# Fitting a minibinder to a greasy patch with charged edges

How do you cover a patch of oily and aromatic side chains while accommodating the lysines, glutamates and amides around it? That is the problem posed by this helical site on a ubiquinol-cytochrome c chaperone domain-containing protein from Alphaproteobacteria.

The target sequence: MILHYFIKKGTTDKKTAELIYQKIINNVNSIILCNSKVLKKDINTTFEITSIFIISIFFGSKFKKNKDDFLILQEIMNLFTSDLDYSFRLYGIGDMNIGKNVKFYLKKFYFRVSTYEKIFDNSDIDSFILFIQDLKIFYESENTKPVIEFLYDVSNKLIKESKKRSVNSDFLSRLFI

The starting minibinder, 63 residues long: MKLTKFQSFIAKIIIIIIFKKHKKPSPSTIEKVMKLSDDQLLKLLDAIGDDDDDFDELLERLL

Here is the predicted structure of the unmutated complex.
């Protein structure tokens, strides 16, 4: 009985996660396109900025007393992983190397978690700027600081909304205004 | 203690994703991963870059 209910709820959470992930990716792509003189247009840049926003949402969710969001957060990560896999396929990377590249980026994502947790716990914009400047997502001669400050502002908004609300359709109505 | 609760939670999600059956492990497997200790999680995280057989072997041993 409980398994039947859980399967049906998982399907609803999957649709919700798809909508949330699509809004995240659309916003990341928009940021890159609007800052094309500063931000590189490549898989790594998309990965790093998407990671910031996903970790922001997960970080805000950790302050809630209930864990209603757990399945949606897992599904967001599934979608992120699938999107990485799809991106490598589009660029002609062989099937045997796709698994290695996805694992490399997932390990990199995990290391970002500890860095961003410290930054967000301390509201430490100075450490955020220093860390993001070194991520190799910028063209070398550009003024990066305004773009990084904008990313920090978006992250704080995501954290705030993720603290206040279940990660669901109501959360979606407030993302990326 | 080596991991914050947040780091431990994210590590568990990543391990579930990497497991050879990938995006849809059984509920039983998920429950077992959620019970892994910080030391076990750290060993699995270190193994991510290694041969897939080594990661799967370590995970099966821990579960």
């Amino acid at each position: 009985m409980i398994l039947h209910y859980f399967i049906k709820k998982g399907t609803t959470d999957k649709k919700t996660a798809e909508l949330i992930y699509q809004k995240i990716i659309n916003n990341v792509n928009s940021i890159i396109l609007c800052n094309s003189k500063v931000l590189k247009k490549d898989i790594n840049t998309t990965f790093e900025i998407t990671s910031i926003f996903i970790i922001s949402i997960f970080f805000g969710s950790k302050f809630k007393k209930n864990k209603d969001d757990f399945l949606i957060l897992q599904e967001i990560m599934n979608l992120f992983t699938s999107d990485l896999d799809y991106s490598f396929r589009l660029y002609g990377i062989g099937d045997m190397n796709i698994g290695k590249n996805v694992k490399f980026y997932l390990k990199k994502f995990y290391f970002r978690v500890s860095t961003y947790e410290k930054i967000f716990d301390n509201s430490d914009i100075d450490s955020f700027i220093l860390f993001i400047q070194d991520l190799k997502i910028f063209y070398e001669s550009e003024n990066t600081k305004p773009v990084i400050e904008f990313l920090y502002d978006v992250s704080n908004k995501l954290i705030k909304e993720s603290k206040k609300r279940s990660v669901n359709s109501d959360f979606l109505s407030r993302l990326f205004i | 203690m080596k991991l914050t609760k947040f780091q431990s939670f994210i590590a568990k999600i990543i391990i579930i994703i990497i497991f050879k059956k990938h995006k849809k492990p059984s509920p039983s497997t998920i429950e077992k991963v959620m019970k892994l200790s910080d030391d076990q999680l750290l060993k699995l995280l270190d193994a991510i870059g290694d041969d897939d057989d080594d990661f799967d072997e370590l995970l099966e041993r821990l579960l």

Every structure and every effect on binding here is computed by a predictive model, and none is measured. Each variant is built on, and compared with, the best design so far, called the working design. Substitutions are always in the binder, and target residues are labelled as such.

## Around the target's Y110

Binder L3 grazes target Y110, while L45, in helix 3, rests against it. What does L3→V + L45→Y do to the strength of the complex?

Result: It greatly weakens the predicted complex. V3 still grazes the ring, but Y45 lies against target K107 instead. Tyrosine may fit poorly beside Y110, though the pairing prevents firm blame.

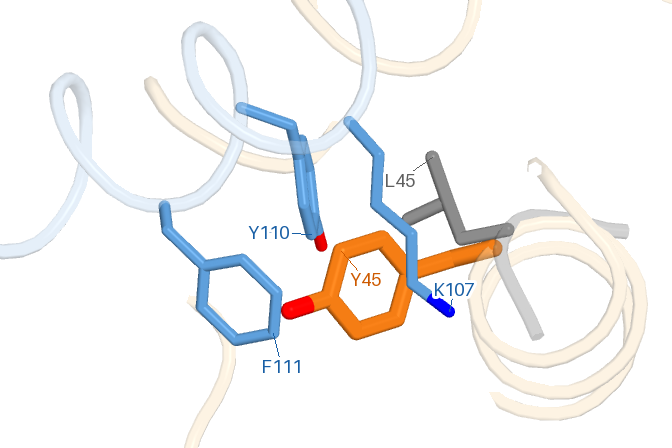
L45→Y near target K107, Y110 and F111, with the old side chain gray, the new one orange and target residues blue. Here and below, any dashes link polar atoms that lie close in one sampled model; a bond that most other predictions lack is treated as absent in the text.

In binder helix 1, F9 contacts target F70 and L73, and I14 contacts target Y110. Would F9→V + I14→D help or hurt the interaction?

Result: Hurt, badly, in the prediction. The binder cannot be placed reliably, so there are no new contacts to read. Burying aspartate's charge is a plausible cause.

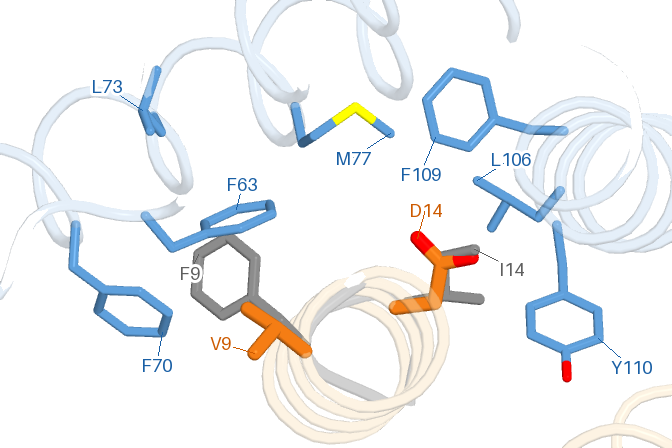
I14→D and F9→V among target F70, L73, M77 and Y110.

## Helix 1 and its flanks

Binder I13 sits on target M77, while K21 has no lasting partner. Is binding gained or reduced with I13→M + K21→Q?

Result: Predicted binding is gained, and this becomes the working design. M13 keeps target M77 and adds target F6, F58 and Q74, while Q21 skims target V102 and K103. Flexible methionine may fill the space better, and shedding a positive charge near K103 could also help.

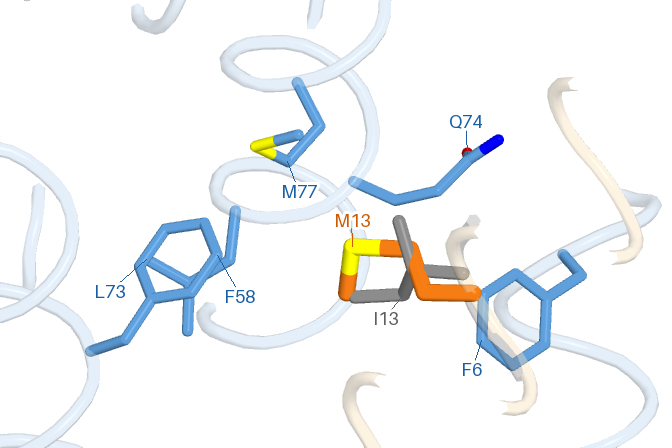
I13→M among target F6, F58, Q74 and M77.

Binder L3 brushes target Y110, and K20 brushes target K9, Q74 and N78. Is L3→V + K20→E at least as good as the working design?

Result: Yes, it is a predicted match, but is not kept. E20 forms a salt bridge with target K9 for no net benefit. With V3 tolerated here, Y45 looks the likelier cause of the earlier loss.

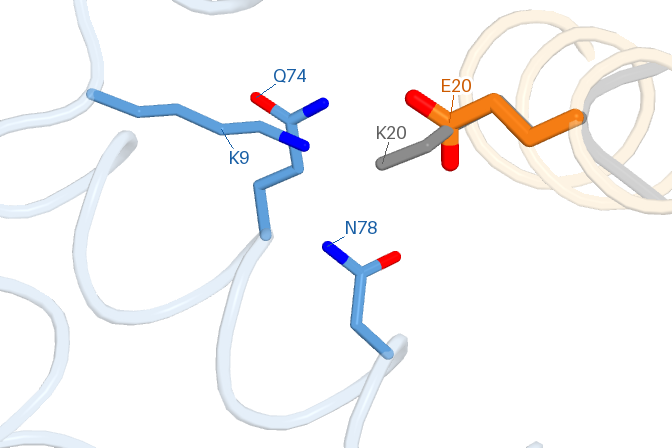
K20→E beside target K9, Q74 and N78.

Binder Q7 hydrogen-bonds to target E117, and I48 lies along target K103 and K107. What does Q7→R + I48→E do to the complex's strength?

Result: Nothing notable is predicted, so the working design stays. R7 makes a salt bridge with target E117 and contacts Y110 and S114, while E48 lets go of the target. A gain and a loss may cancel.

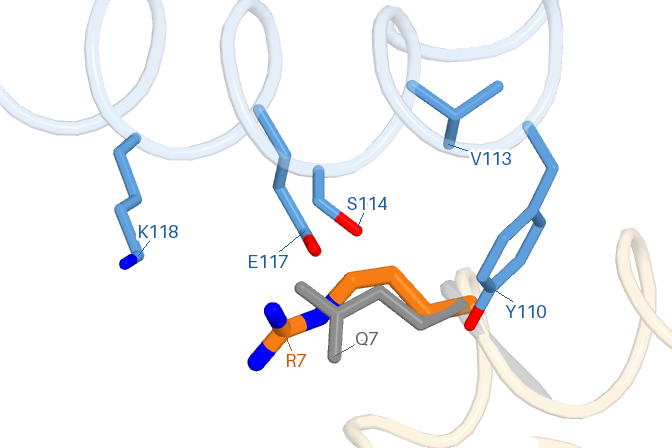
Q7→R near target Y110, S114 and E117.

Binder F9 touches target I2, F6 and F70, and I18 touches target K103 and L106. Would F9→L + I18→K help or hurt?

Result: Hurt, by a wide computed margin. L9 retains only target F70, while K18 loses target L106 and brings a positive charge close to K103. Repulsion and lost packing may both contribute.

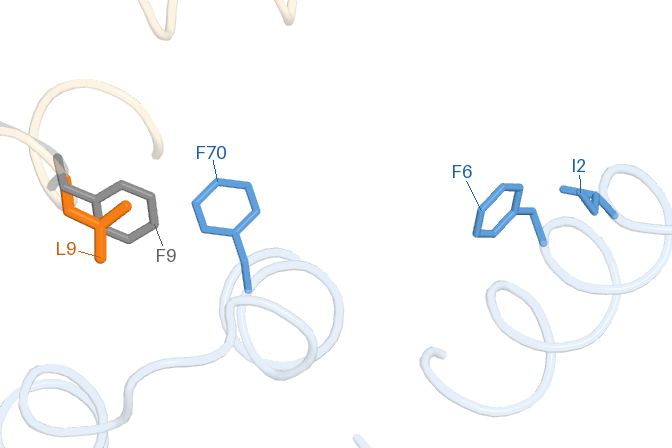
F9→L beside target I2, F6 and F70.

Binder I16 meets target F6, and I17 meets target M77 and T81. Is binding gained or reduced with I16→L + I17→F?

Result: Predicted binding is sharply reduced. L16 only skims target Q74, and F17 leaves target M77 to lie against N78, T81 and L106. The ring may be too bulky for the helix to settle.

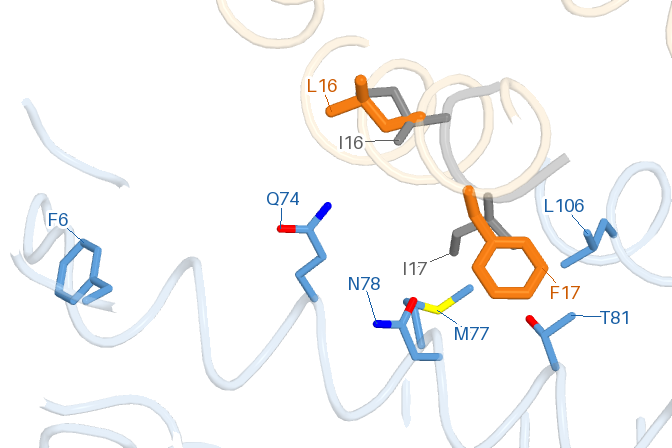
I17→F and I16→L near target Q74, M77, N78 and T81.

Binder F6 nestles among target I55, F58, F59, K62, V113 and E117, while M34 contacts target I2, L3 and F6. Does F6→W + M34→L measure up to the working design?

Result: No, it is predicted to fall short. L34 keeps the same partners, but W6 holds only target F58 and K62, and binder T4 loses its hydrogen bond to target E117. Tryptophan probably outgrows this pocket.

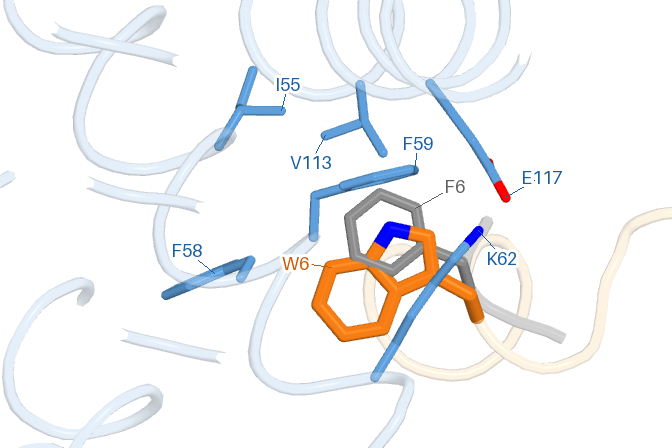
F6→W among target I55, F58, F59, K62, V113 and E117.

## The surface from target Q74 to Y110

Binder I17 rests on target M77 and T81. Binder L45 touches target Y110 and has a backbone hydrogen bond with K107. What does I17→A + L45→M do to the complex?

Result: It strengthens the modelled complex, and both substitutions carry forward. A17 and M45 keep those packing partners, though the K107 bond goes. Binder Q7 and M13 gain backbone hydrogen bonds with target Y110 and Q74 respectively, and binder I14 reaches target M77. Alanine may let the helix sit closer, but methionine could share the credit.

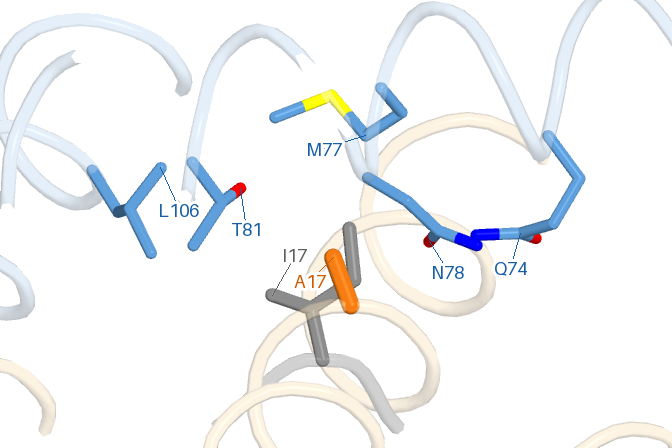
I17→A near target M77, N78 and T81.

Binder I14 contacts target M77, L106 and Y110, and I48 spans target K103 and K107. Would I14→L + I48→Y help or hurt?

Result: Hurt, with a large predicted loss. L14 adds target F109, but binder I10 loses that contact, and Y48 gives up target K107. Even swaps that preserve hydrophobic bulk may upset a close fit.

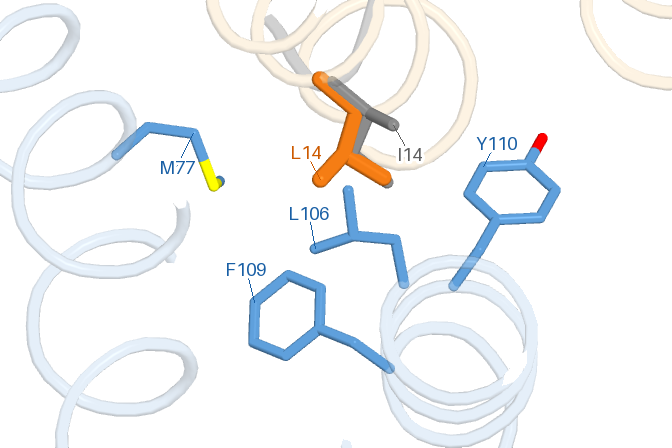
I14→L among target M77, L106, F109 and Y110.

Binder Q7 has a backbone hydrogen bond with target Y110, while M13 touches target F58, L73, Q74 and M77. Is binding gained or reduced with Q7→E + M13→L?

Result: Neither; expected binding is about the same, and the pair is dropped. E7 keeps the backbone bond despite the like charge of nearby target E117. L13 trades target L73 for F70, apparently an adequate substitute.

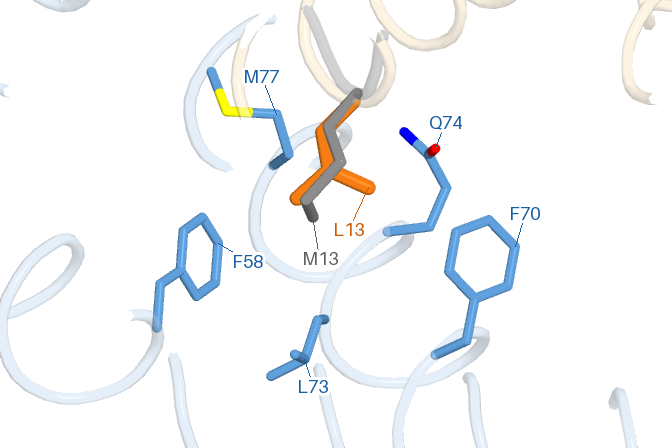
M13→L among target F58, F70, L73, Q74 and M77.

Binder L3 lightly touches target Y110, and I16 leans on target Q74. Does L3→V + I16→M clear the bar set by the working design?

Result: No, predicted binding falls short. Both positions keep their partners, though binder Q7's backbone bond with target Y110 gives way to packing. These contacts offer no clear explanation.

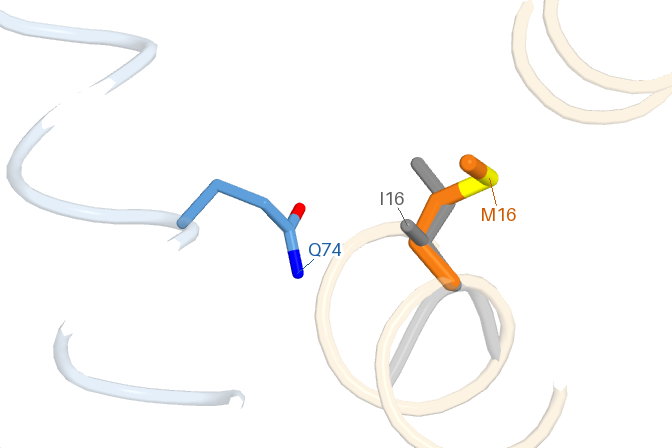
I16→M beside target Q74.

Binder I16 lies against target Q74, and A17 against target M77 and T81. What does I16→K + A17→T do to the complex's strength?

Result: It weakens it, according to the model. K16 keeps target Q74, and T17 hydrogen-bonds to target Q74 and N78, but binder positions 14 and 17 both lose target M77. The new polar bonds may not repay the lost packing.

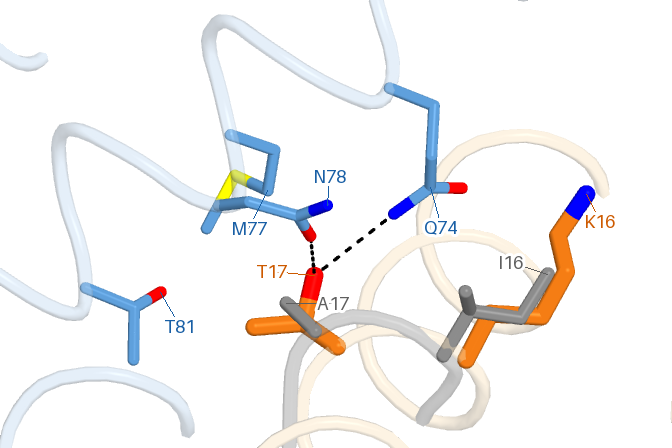
A17→T and I16→K near target Q74, M77, N78 and T81.

Binder I10 is tucked against target F58, F109, Y110 and V113, whereas loop residue D53 has no regular partner. Would I10→T + D53→W help or hurt?

Result: Neither, really, in the prediction, and the working design stands. T10 retains only target V113, and W53 finds no partner. The contacts do not explain why so much packing can be spared.

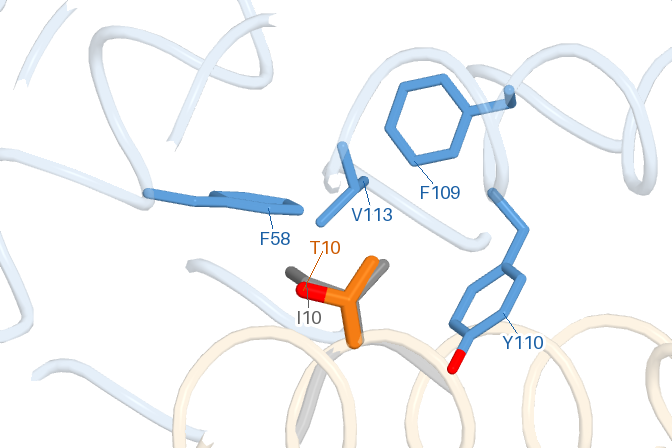
I10→T among target F58, F109, Y110 and V113.

## The polar rim

Binder P27 makes no sustained target contact, while F55, in helix 4, leans on target K103. Is binding gained or reduced with P27→A + F55→K?

Result: Modelled binding is reduced. A27 stays unengaged, and K55 hardly reaches target K103. A ring probably suits that lysine's hydrocarbon stem better than another positive side chain does.

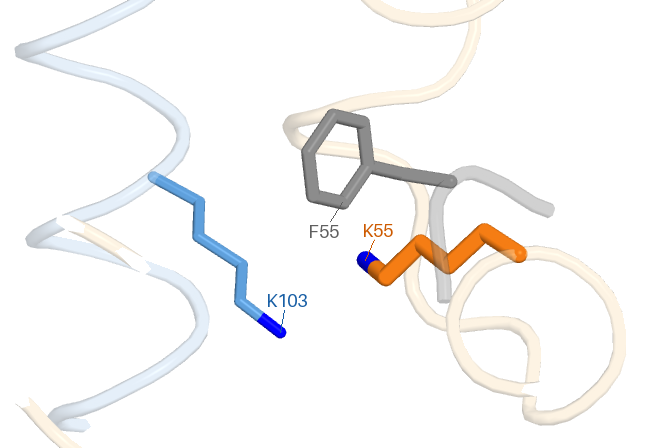
F55→K beside target K103.

Binder I16 touches target Q74, and D53 remains unengaged. Is I16→L + D53→E at least as good as the working design?

Result: Yes, it is predicted to match it, without replacing it. The contacts are unchanged. Leucine's acceptance here suggests that F17 drove the earlier loss with I16→L + I17→F.

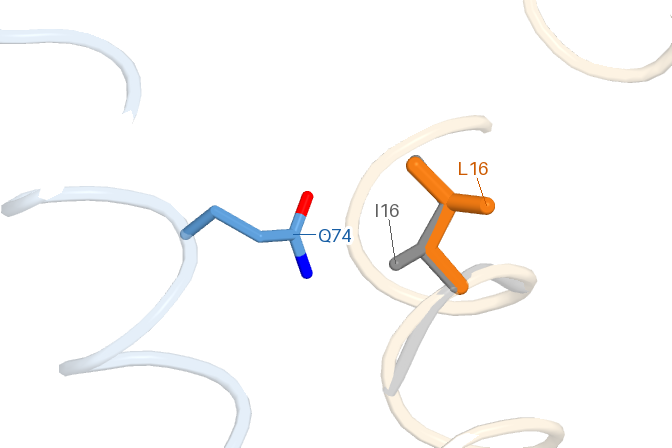
I16→L beside target Q74.

## The phenylalanine cluster

Binder F9 rests on target F70, while F19 has no consistent target contact. What does F9→M + F19→L do to the complex?

Result: It strengthens the predicted complex, and both substitutions join the working design. M9 only brushes target F58 and F70, L19 stays unengaged, and binder M13 gains target F70. Removing the ring at position 9 may make room for M13, though the contacts leave the cause uncertain.

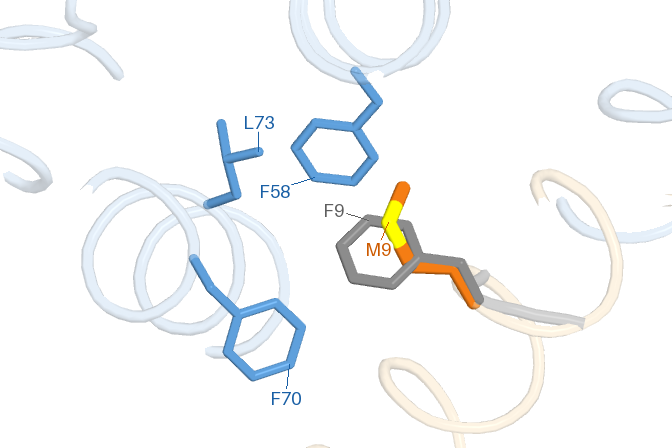
F9→M near target F58, F70 and L73.

Binder F6 fills its pocket beside target F58 and F59, and Q7 has its backbone bond with target Y110. Would F6→L + Q7→E help or hurt?

Result: Neither, by the model's estimate, and the pair is not kept. L6 loses target I55 and K62 but holds F58, F59, V113 and E117, and E7 preserves the backbone bond. Leucine seems to fill enough of the pocket.

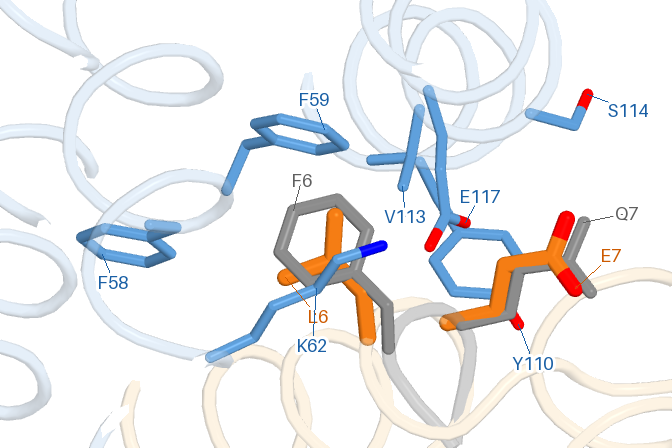
F6→L and Q7→E near target F58, F59, Y110 and E117.

With binder F6 still in that pocket and Q7 still bonded to target Y110, is binding gained or reduced with F6→I + Q7→A?

Result: Neither; computed binding is essentially level, and the working design stays. I6 contacts target F59, F63 and E117. A7 keeps the backbone bond, suggesting that glutamine's side chain is dispensable.

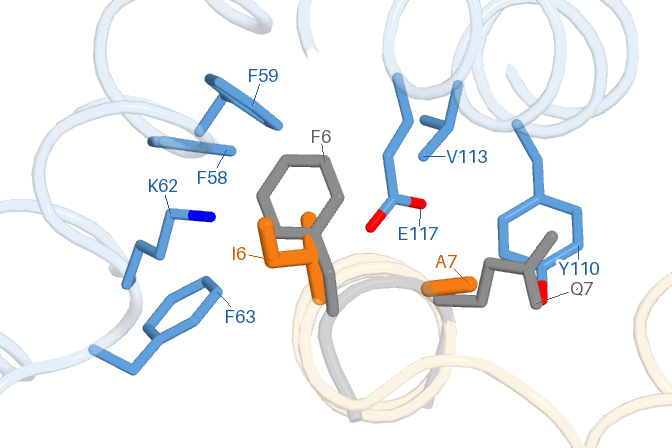
F6→I and Q7→A near target F59, F63, Y110 and E117.

## What this surface wants from a binder

The best design carries F9→M + I13→M + I17→A + F19→L + K21→Q + L45→M. Its interface is confidently modelled, and it is predicted to bind far better than the start.

Its sequence: MKLTKFQSMIAKMIIIAILKQHKKPSPSTIEKVMKLSDDQLLKLMDAIGDDDDDFDELLERLL

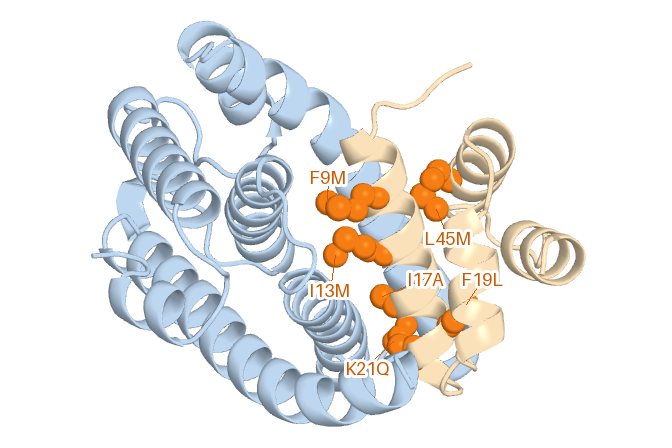
The final complex, with the target pale blue, the binder pale orange and side chains that differ from the start as orange spheres.

The predictions favor a hydrophobic stripe along binder helix 1, at positions 6, 10, 13, 14, 17 and 18. Position 6 accepts phenylalanine, leucine or isoleucine, and 13 takes methionine or leucine. Isoleucine remains the choice at 14 and 18, while 10 tolerates threonine. The best design has a small alanine at 17, facing target M77 and T81, and a flexible methionine at 9.

Beside that stripe, they favor binder M45 against target Y110, with binder I48 and F55 providing nonpolar contact with the target's lysines. Binder position 7 is permissive, and added salt bridges at the rim bring no net gain.

Because substitutions come in pairs, individual warnings are inferences. Still, the predictions argue against oversized rings at binder positions 6, 17, 45 and 48, charge at 14, and lysine at 18 or 55, where it faces target K103.